The target was programmed cell death protein 5 from Babesia, or possibly one domain of it. This family of small, mostly helical proteins is linked to the regulation of cell death.

Target sequence: MDGMDFNAAAQNAQATAQNKQEEEAKRESLMEARRMTLRTLLTVEAQERLNRIAIVKPDKALKIENYLLQTVFAAGRRNKMDDSELKHLIEVMSGGNTSTISNIKVCCIIR

The site studied combined helical residues, among them Y67, T71, V72, A75, E85, H88, L89, V92 and M93, with loop residues that included R77, R78, N79 and the stretch from I101 to I110. It was therefore a largely greasy surface with an arginine-rich edge and a lone acid, E85, close by.

The binder was a nanobody, numbered sequentially along the chain shown rather than by an antibody scheme.

Starting binder sequence: EVQLVESGGGVVQPGGSLRLSCVASRISSILQWMAWYRQTPGNQRDWLATILSDGKTAYADSVKGRFTVSRDNAKNTVYLQMNSLRPEDTALYYCRDRARDYWGQGTLVTVSS

Predicted complex (target, then binder):
């Protein structure tokens, strides 16, 4: 009886570990597909810029990547986006104009 | 195949105003990343303004404060409001869809007294 309880618990733990490993493998496959898709949209230099951002500010990189996928990829762009185009997009996304001029201290950040 | 058509160009006196329109047709999605450029004879096209799908904008220093880009998603149209026009603003004005990388044919603006 005690041995059957230990065997059942071991089998449950093994099944849980297998499910976790399978979920992780699926996640890694989706992330690889995402990276491959981004490679089709960007020149090498543009991809390197995005990679550097991802190291320092991963949340910012995720927003940029999502925008590229949901807009440029979805639109069916036929040519690769070069580094200057990507840099411009990032600048607009990060420092875009605010129309609020009500003596708020954030107004001192101009880009 | 998207088609961009600019309109609203014309002749205006210095200090005057014009509103350019860029109508996109033959698309099934919203205008995601639009920009305005202008070109004078013998020169490359100069970037002026950008608008993104979330409404964020940016402007070249030469037009900041005088030009405003905006959009009307219901009409698939992007606008360029040009105020305080100067003779050096005389140019052929183009809109560009940067998500799809397409150009319009342009509309001529002449600023002269």

In the starting model, W33 (CDR1) and L52 (CDR2) covered the greasy helical surface, while R96, R98 and D101 (CDR3) faced the charged edge. Structures and outcomes alike were computed, not measured in any binding experiment. Each edit was made on the best design so far, called the parent.

## Round 1: R96K

R96 sits in CDR3. In the parent it formed a salt bridge with the target's E85, although it also lay close to the like-charged R77. The edit kept the positive charge on a different side chain.

It was R96K that was being evaluated, and the resulting binder was predicted to hold the target about as tightly as the parent, which stayed in place. K96 made only slight contact with E85. Keeping a positive charge near that acid may have been enough to offset the weaker contact.

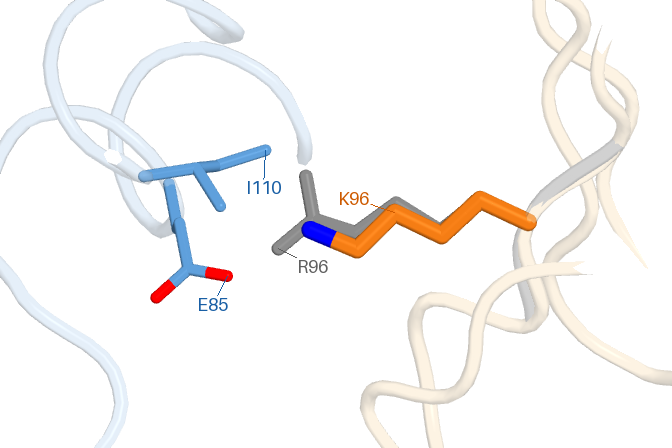
R96K beside target residues E85 and I110, with the old side chain in gray, the new one in orange and the target's residues in blue. Dashes in these pictures mark polar contacts in a single prediction; the discussion ignores those that don't recur across predictions.

## Round 2: A99L

A99, also in CDR3, was a small residue packed against the target's V72. Leucine is greasy too, but considerably larger.

Judged against the parent, the A99L variant's predicted hold on the target was far looser, and the edit was dropped. The model gave no trustworthy placement for the binder, so no new contacts can be described. A likely reason is that the space beside V72 was too tight for the added bulk.

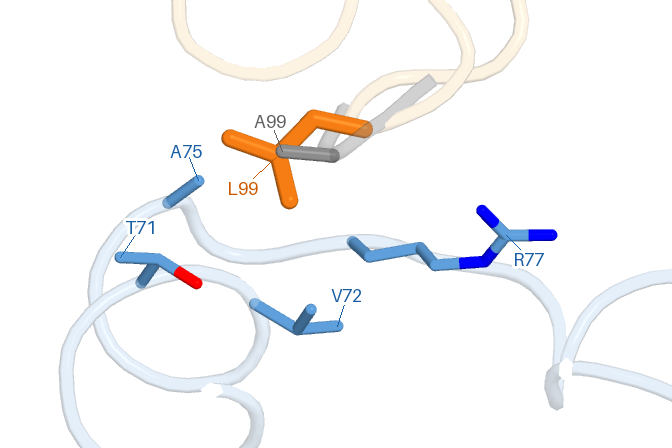
A99L and the target residues T71, V72, A75 and R77.

## Round 3: L52Y

L52 in CDR2 lay against Y67, L89, V92 and M93 of the target. The edit exchanged this compact aliphatic side chain for a larger aromatic one with a hydroxyl.

L52Y, within the binding region, was predicted to disfavor binding strongly, and L52 was kept. The variant's pose was too uncertain to interpret. Tyrosine's size and polar group probably suited this greasy patch poorly.

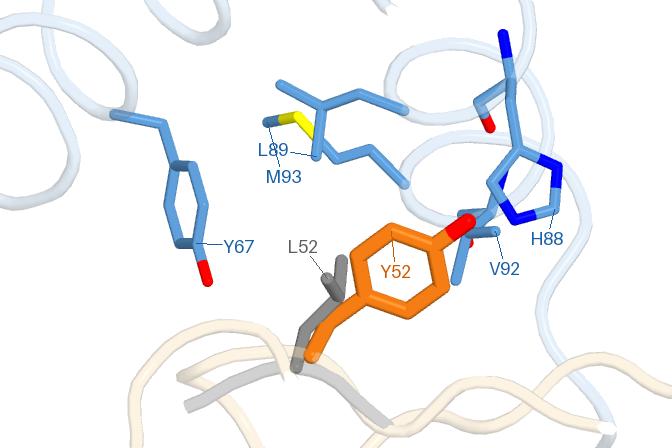
L52Y, laid onto the earlier design's pose, with target residues Y67, H88, L89, V92 and M93.

## Round 4: D101W

D101, near the end of CDR3, packed against the target's R77 and N79 and hydrogen-bonded to N79. Tryptophan offered a large aromatic surface in place of the acid.

The D101W change was predicted to hurt binding badly, so the parent was retained. W101 still packed on R77 and N79, but the hydrogen bond was gone, the pose shifted, and the binder's R96 lost its salt bridge with E85. Removing a negative charge beside an arginine is a plausible part of the cost.

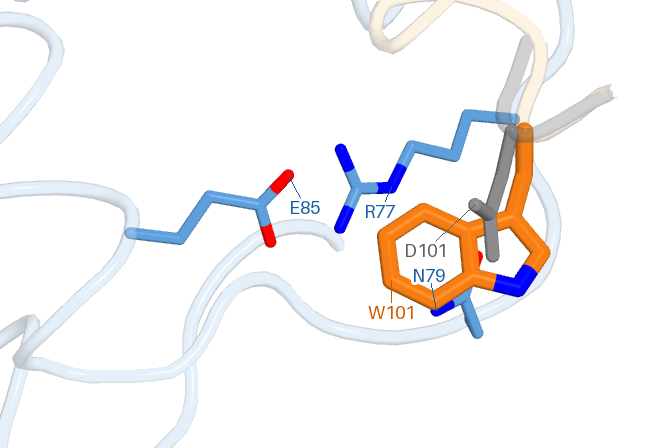
D101W near target residues R77, N79 and E85.

## Round 5: W33V

W33 in CDR1 packed broadly against V72, M81 and L89 of the target. Valine is also hydrophobic, but much smaller and not aromatic.

Swapping in W33V was predicted to leave a much weaker binder of the target, and the tryptophan stayed. The model could not settle on a reliable pose. Valine was probably too small to cover the surface that the tryptophan had filled.

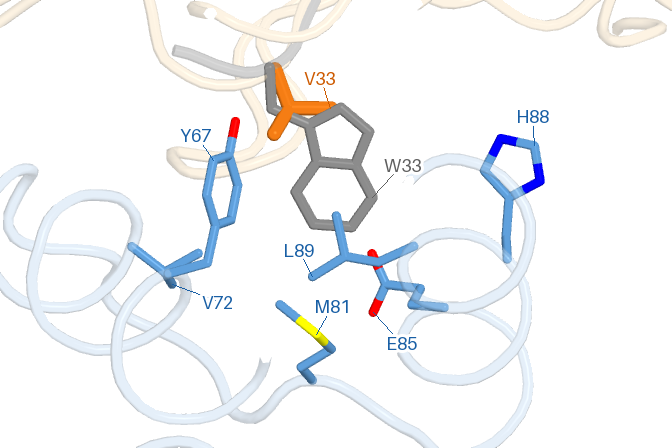
W33V, laid onto the earlier design's pose, with target residues Y67, V72, M81, E85, H88 and L89.

## Round 6: K56F

K56 in CDR2 packed against the target's V92 and M93. Phenylalanine replaced its long, charged chain with an aromatic ring, which might look attractive next to two hydrophobic residues.

The predicted outcome of K56F was a large loss of binding to the target, and K56 remained. With no dependable pose for F56, its contacts cannot be compared. The parent's contacts alone do not explain so large a drop, though the bulky ring may simply have fitted badly.

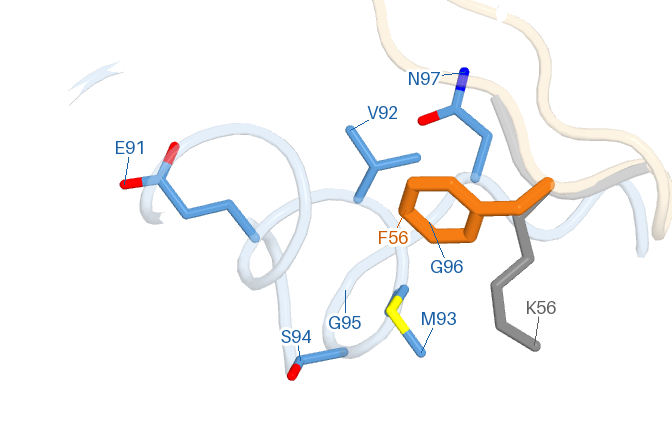
K56F, laid onto the earlier design's pose, near target residues E91, V92, M93, S94, G95, G96 and N97.

## Round 7: Y102F

Y102 closes CDR3 and made only light contact with the target's R78. The edit removed its hydroxyl and kept the ring.

With Y102F under evaluation, the resulting binder was predicted to be neither tighter nor looser than the parent, which was unchanged. The pose moved somewhat and F102 kept no lasting contact with the target. Since the tyrosine had contributed little there, its hydroxyl was probably dispensable.

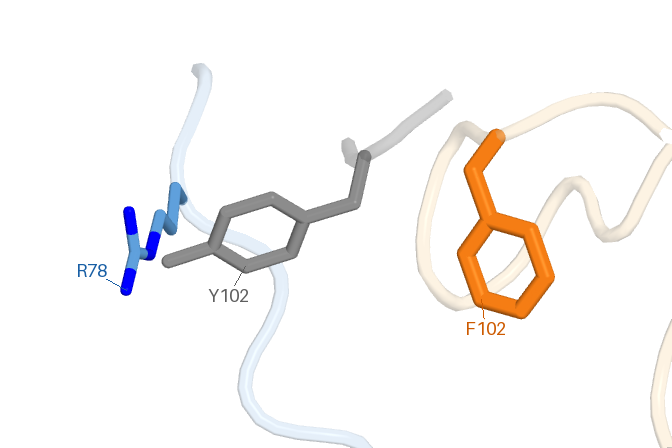
Y102F and the target residue R78.

## Round 8: W33M

This edit returned to W33, still packed on V72, M81 and L89 of the target. Methionine is longer than valine and flexible, but it too lacks an aromatic ring.

Judged against the parent, the W33M variant's predicted hold was much looser, and W33 was kept once more. Again the pose was not reliable enough to read. Like valine, methionine offers less surface than tryptophan, which is the likeliest common reason.

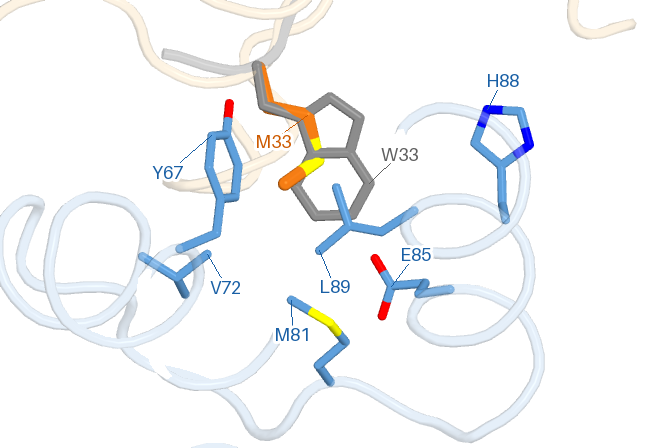
W33M, laid onto the earlier design's pose, with target residues Y67, V72, M81, E85, H88 and L89.

## Round 9: S53D

S53 in CDR2 hydrogen-bonded to the target's Y67 through both its backbone and its side chain. Aspartate kept a short polar side chain and added a negative charge.

S53D, within the binding region, was predicted to favor binding plainly, and D53 was carried forward into the parent. Yet D53 made only light contact with Y67 and T71, and the neighboring L52 no longer packed on Y67. The modelled contacts do not account for the gain.

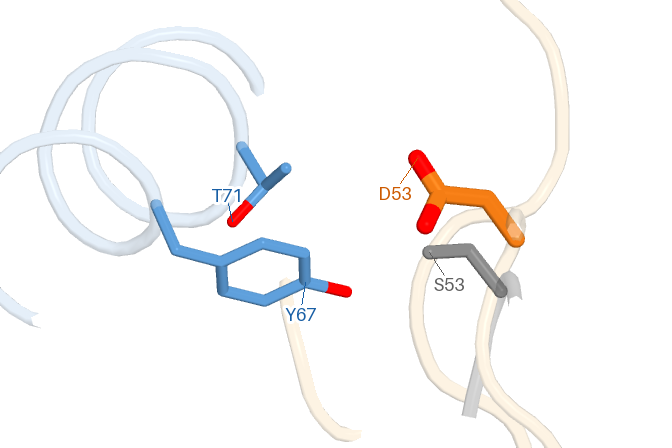
S53D with target residues Y67 and T71.

## Round 10: Y59V

Y59, at the far end of CDR2, had no lasting contact with the target. Valine made the position smaller and removed its hydroxyl.

The Y59V change was predicted to be neutral for binding, so the parent kept Y59. V59 did not touch the target steadily either. The pose shifted and the binder's T57 gained hydrogen bonds to the backbone of N97, without a visible benefit. A side chain that stays off the target would be expected to matter little.

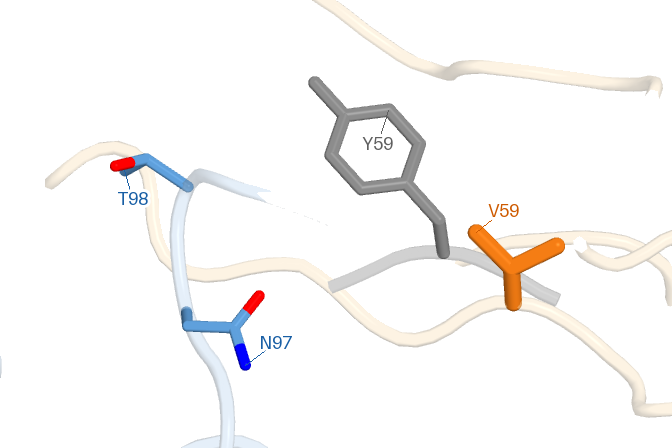
Y59V near target residues N97 and T98.

## Round 11: Q32Y

Q32 in CDR1 made a backbone hydrogen bond to the target's Y67 and packed on T71. The edit replaced a polar amide with a larger aromatic side chain.

Swapping in Q32Y was predicted to leave a plainly stronger binder of the target, and Y32 joined D53 in the parent. The backbone hydrogen bond persisted, while Y32 packed on A75 as well as T71. A99 again packed on V72, and D101 formed a salt bridge with R77. The wider aromatic contact probably helped.

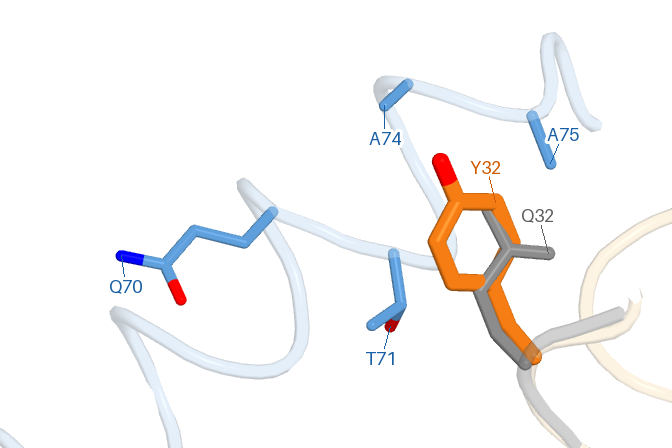
Q32Y with target residues Q70, T71, A74 and A75.

## Round 12: A99S

A99 was packed against the target's V72. Serine is nearly as small as alanine but carries a hydroxyl.

The predicted outcome of A99S was no real change in binding, and A99 was retained. S99 lightly touched T71, V72, A75 and R77. The pose shifted: R98 now packed on E85, but Y32's backbone hydrogen bond to Y67 and D101's salt bridge with R77 were lost. Serine's small size probably made it tolerable here.

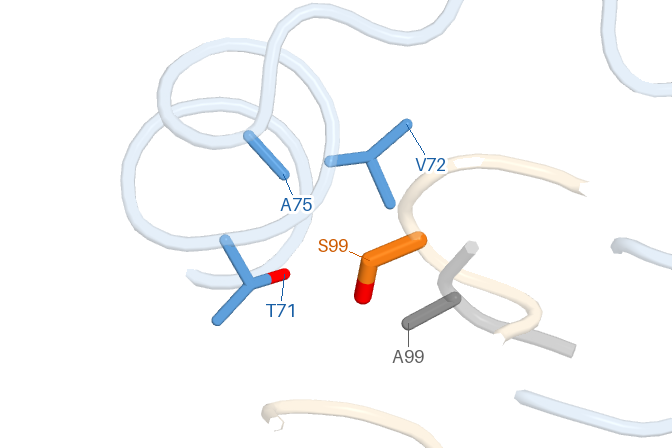
A99S and the target residues T71, V72 and A75.

## Round 13: L52V

L52 now packed on L89, V92 and M93 of the target. Valine preserved the greasy character but shortened the side chain.

It was L52V that was being evaluated, and the resulting binder was predicted to be far looser than the parent, which stayed as it was. V52 packed only on V92, and the pose shifted so that W33 also reached H88. The shorter side chain probably left part of the greasy patch uncovered.

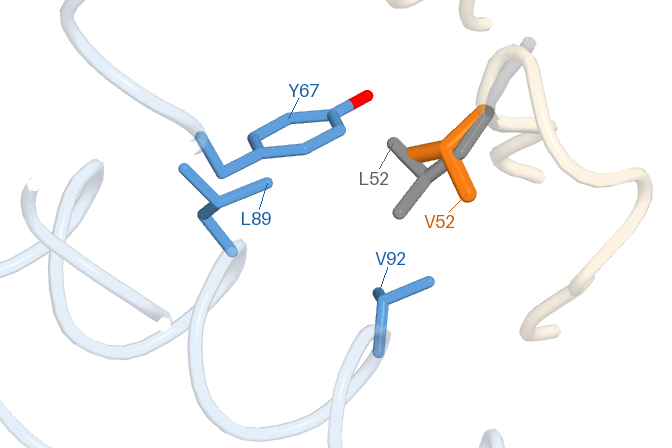
L52V with target residues Y67, L89 and V92.

## Round 14: R100L

R100 in CDR3 packed on the target's A75, near a stretch that includes R77 and R78. Leucine removed the positive charge and shortened the side chain.

Judged against the parent, the R100L variant's predicted hold was looser, a plain loss, and R100 was kept. L100 still packed on A75 and added G76. Those contacts give no clear reason for the loss.

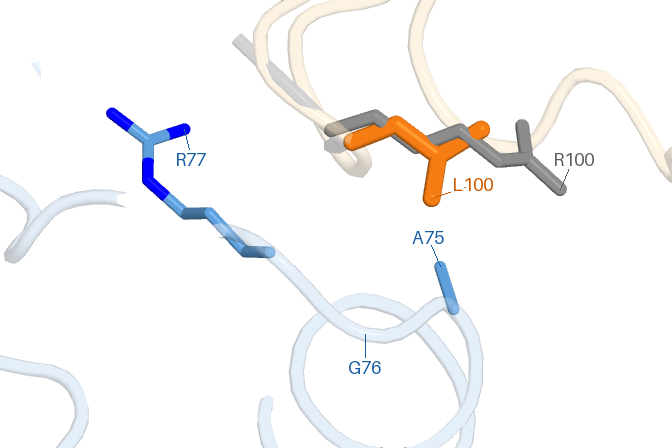
R100L and the target residues A75, G76 and R77.

## Round 15: R98H

R98 in CDR3 made a backbone hydrogen bond to the target's R77 and a salt bridge with E85. Histidine is smaller and often uncharged, but can still form hydrogen bonds.

R98H, within the binding region, was predicted to favor binding plainly, and H98 entered the parent alongside Y32 and D53. H98 kept the backbone hydrogen bond and both packed on and hydrogen-bonded to E85. In the shifted pose, W33 packed on E85, W47 on I101, and R100 gained a backbone hydrogen bond with R78. Histidine may have suited E85 while placing less positive charge near R77.

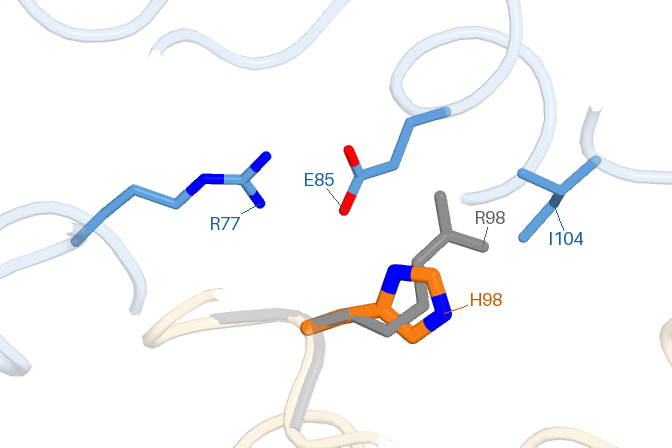
R98H with target residues R77, E85 and I104.

## Round 16: R100L

The same edit was tried on the new parent, where R100 packed on the target's A75 and also shared a backbone-to-backbone hydrogen bond with R78.

The R100L change was predicted to hurt binding badly, and R100 again remained. The binder settled in a different pose, with L100 packing on K87, I90 and E91 and its backbone hydrogen-bonded to K87. Leucine's greasy side chain may have favored another surface, though the contacts cannot prove it.

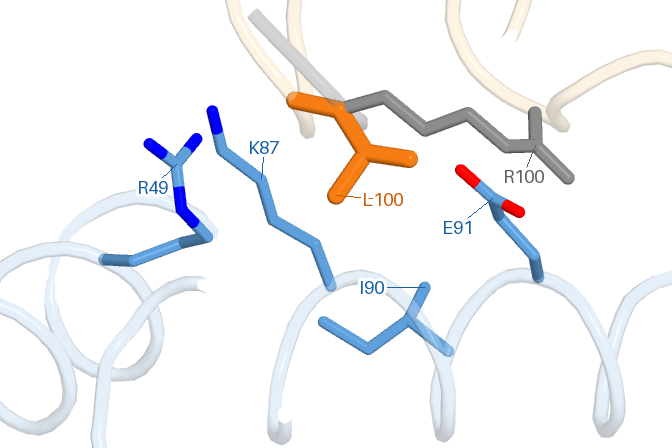
R100L near target residues R49, K87, I90 and E91.

## Round 17: L52Y

This edit, too, was repeated on the new parent. L52 packed on L89, V92 and M93 of the target, and tyrosine again brought a larger, more polar side chain.

Swapping in L52Y was predicted to leave a much weaker binder of the target, so L52 stayed. No pose could be trusted. The poor match of size and polarity suggested earlier remains the likely reason.

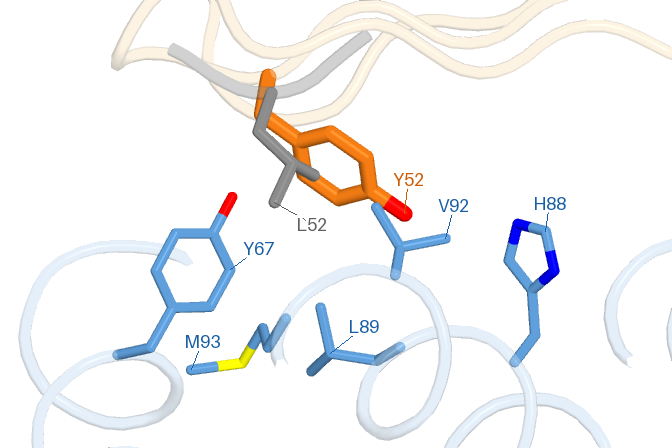
L52Y with target residues Y67, H88, L89, V92 and M93.

## Round 18: A99V

A99 still packed on the target's V72. Valine added less bulk than leucine, though more than serine.

The predicted outcome of A99V was a large loss of binding to the target, and A99 was kept. The model again offered no credible pose. Even modest extra bulk was probably too much at this position.

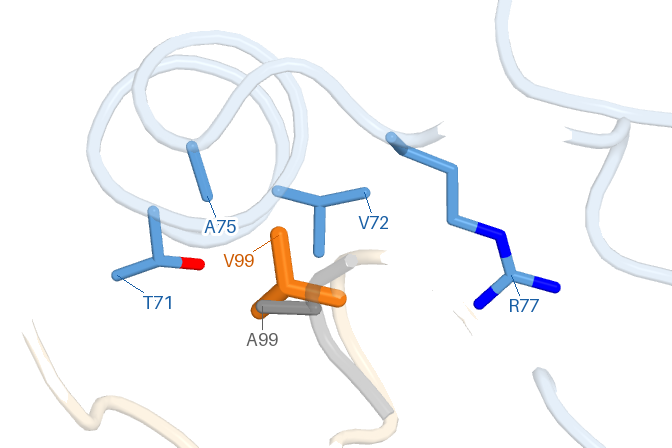
A99V, laid onto the earlier design's pose, with target residues T71, V72, A75 and R77.

## The final design

The best design was the parent carrying Q32Y, S53D and R98H, predicted to bind far better than the starting nanobody.

Final binder sequence: EVQLVESGGGVVQPGGSLRLSCVASRISSILYWMAWYRQTPGNQRDWLATILDDGKTAYADSVKGRFTVSRDNAKNTVYLQMNSLRPEDTALYYCRDHARDYWGQGTLVTVSS

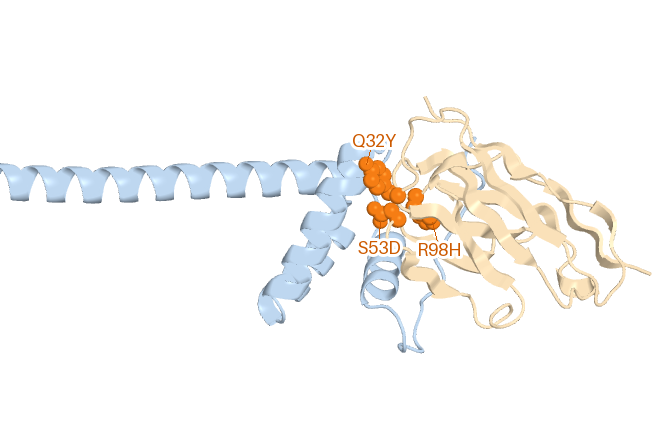
The whole final complex, with the target in pale blue, the binder in pale orange and the side chains that differ from the start as orange spheres.

## What this target wants from a binder

The predictions favor a greasy core. W33 should stay a large aromatic, since valine and methionine both failed badly in the model. L52 should stay leucine: valine was too small and tyrosine unsuitable against L89, V92 and M93. Position 99 needs a very small side chain, with alanine or serine accepted and valine or leucine disfavored. An aromatic at 32 is favored over glutamine, beside T71 and A75.

Around that core, charge and polarity matter. An acid at 101 suits R77 and N79, and tryptophan does not replace it. Histidine at 98 was favored over arginine beside E85, while either arginine or lysine served at 96. R100 and K56 are best left alone, although the contacts do not fully explain why. Aspartate at 53 was favored over serine, also without a clear cause; in the final model it hydrogen-bonds to Y67. Positions 59 and 102 tolerated the changes tried.

The main things to avoid are extra bulk beside V72, a smaller side chain at 33 or 52, and the loss of the acid facing R77.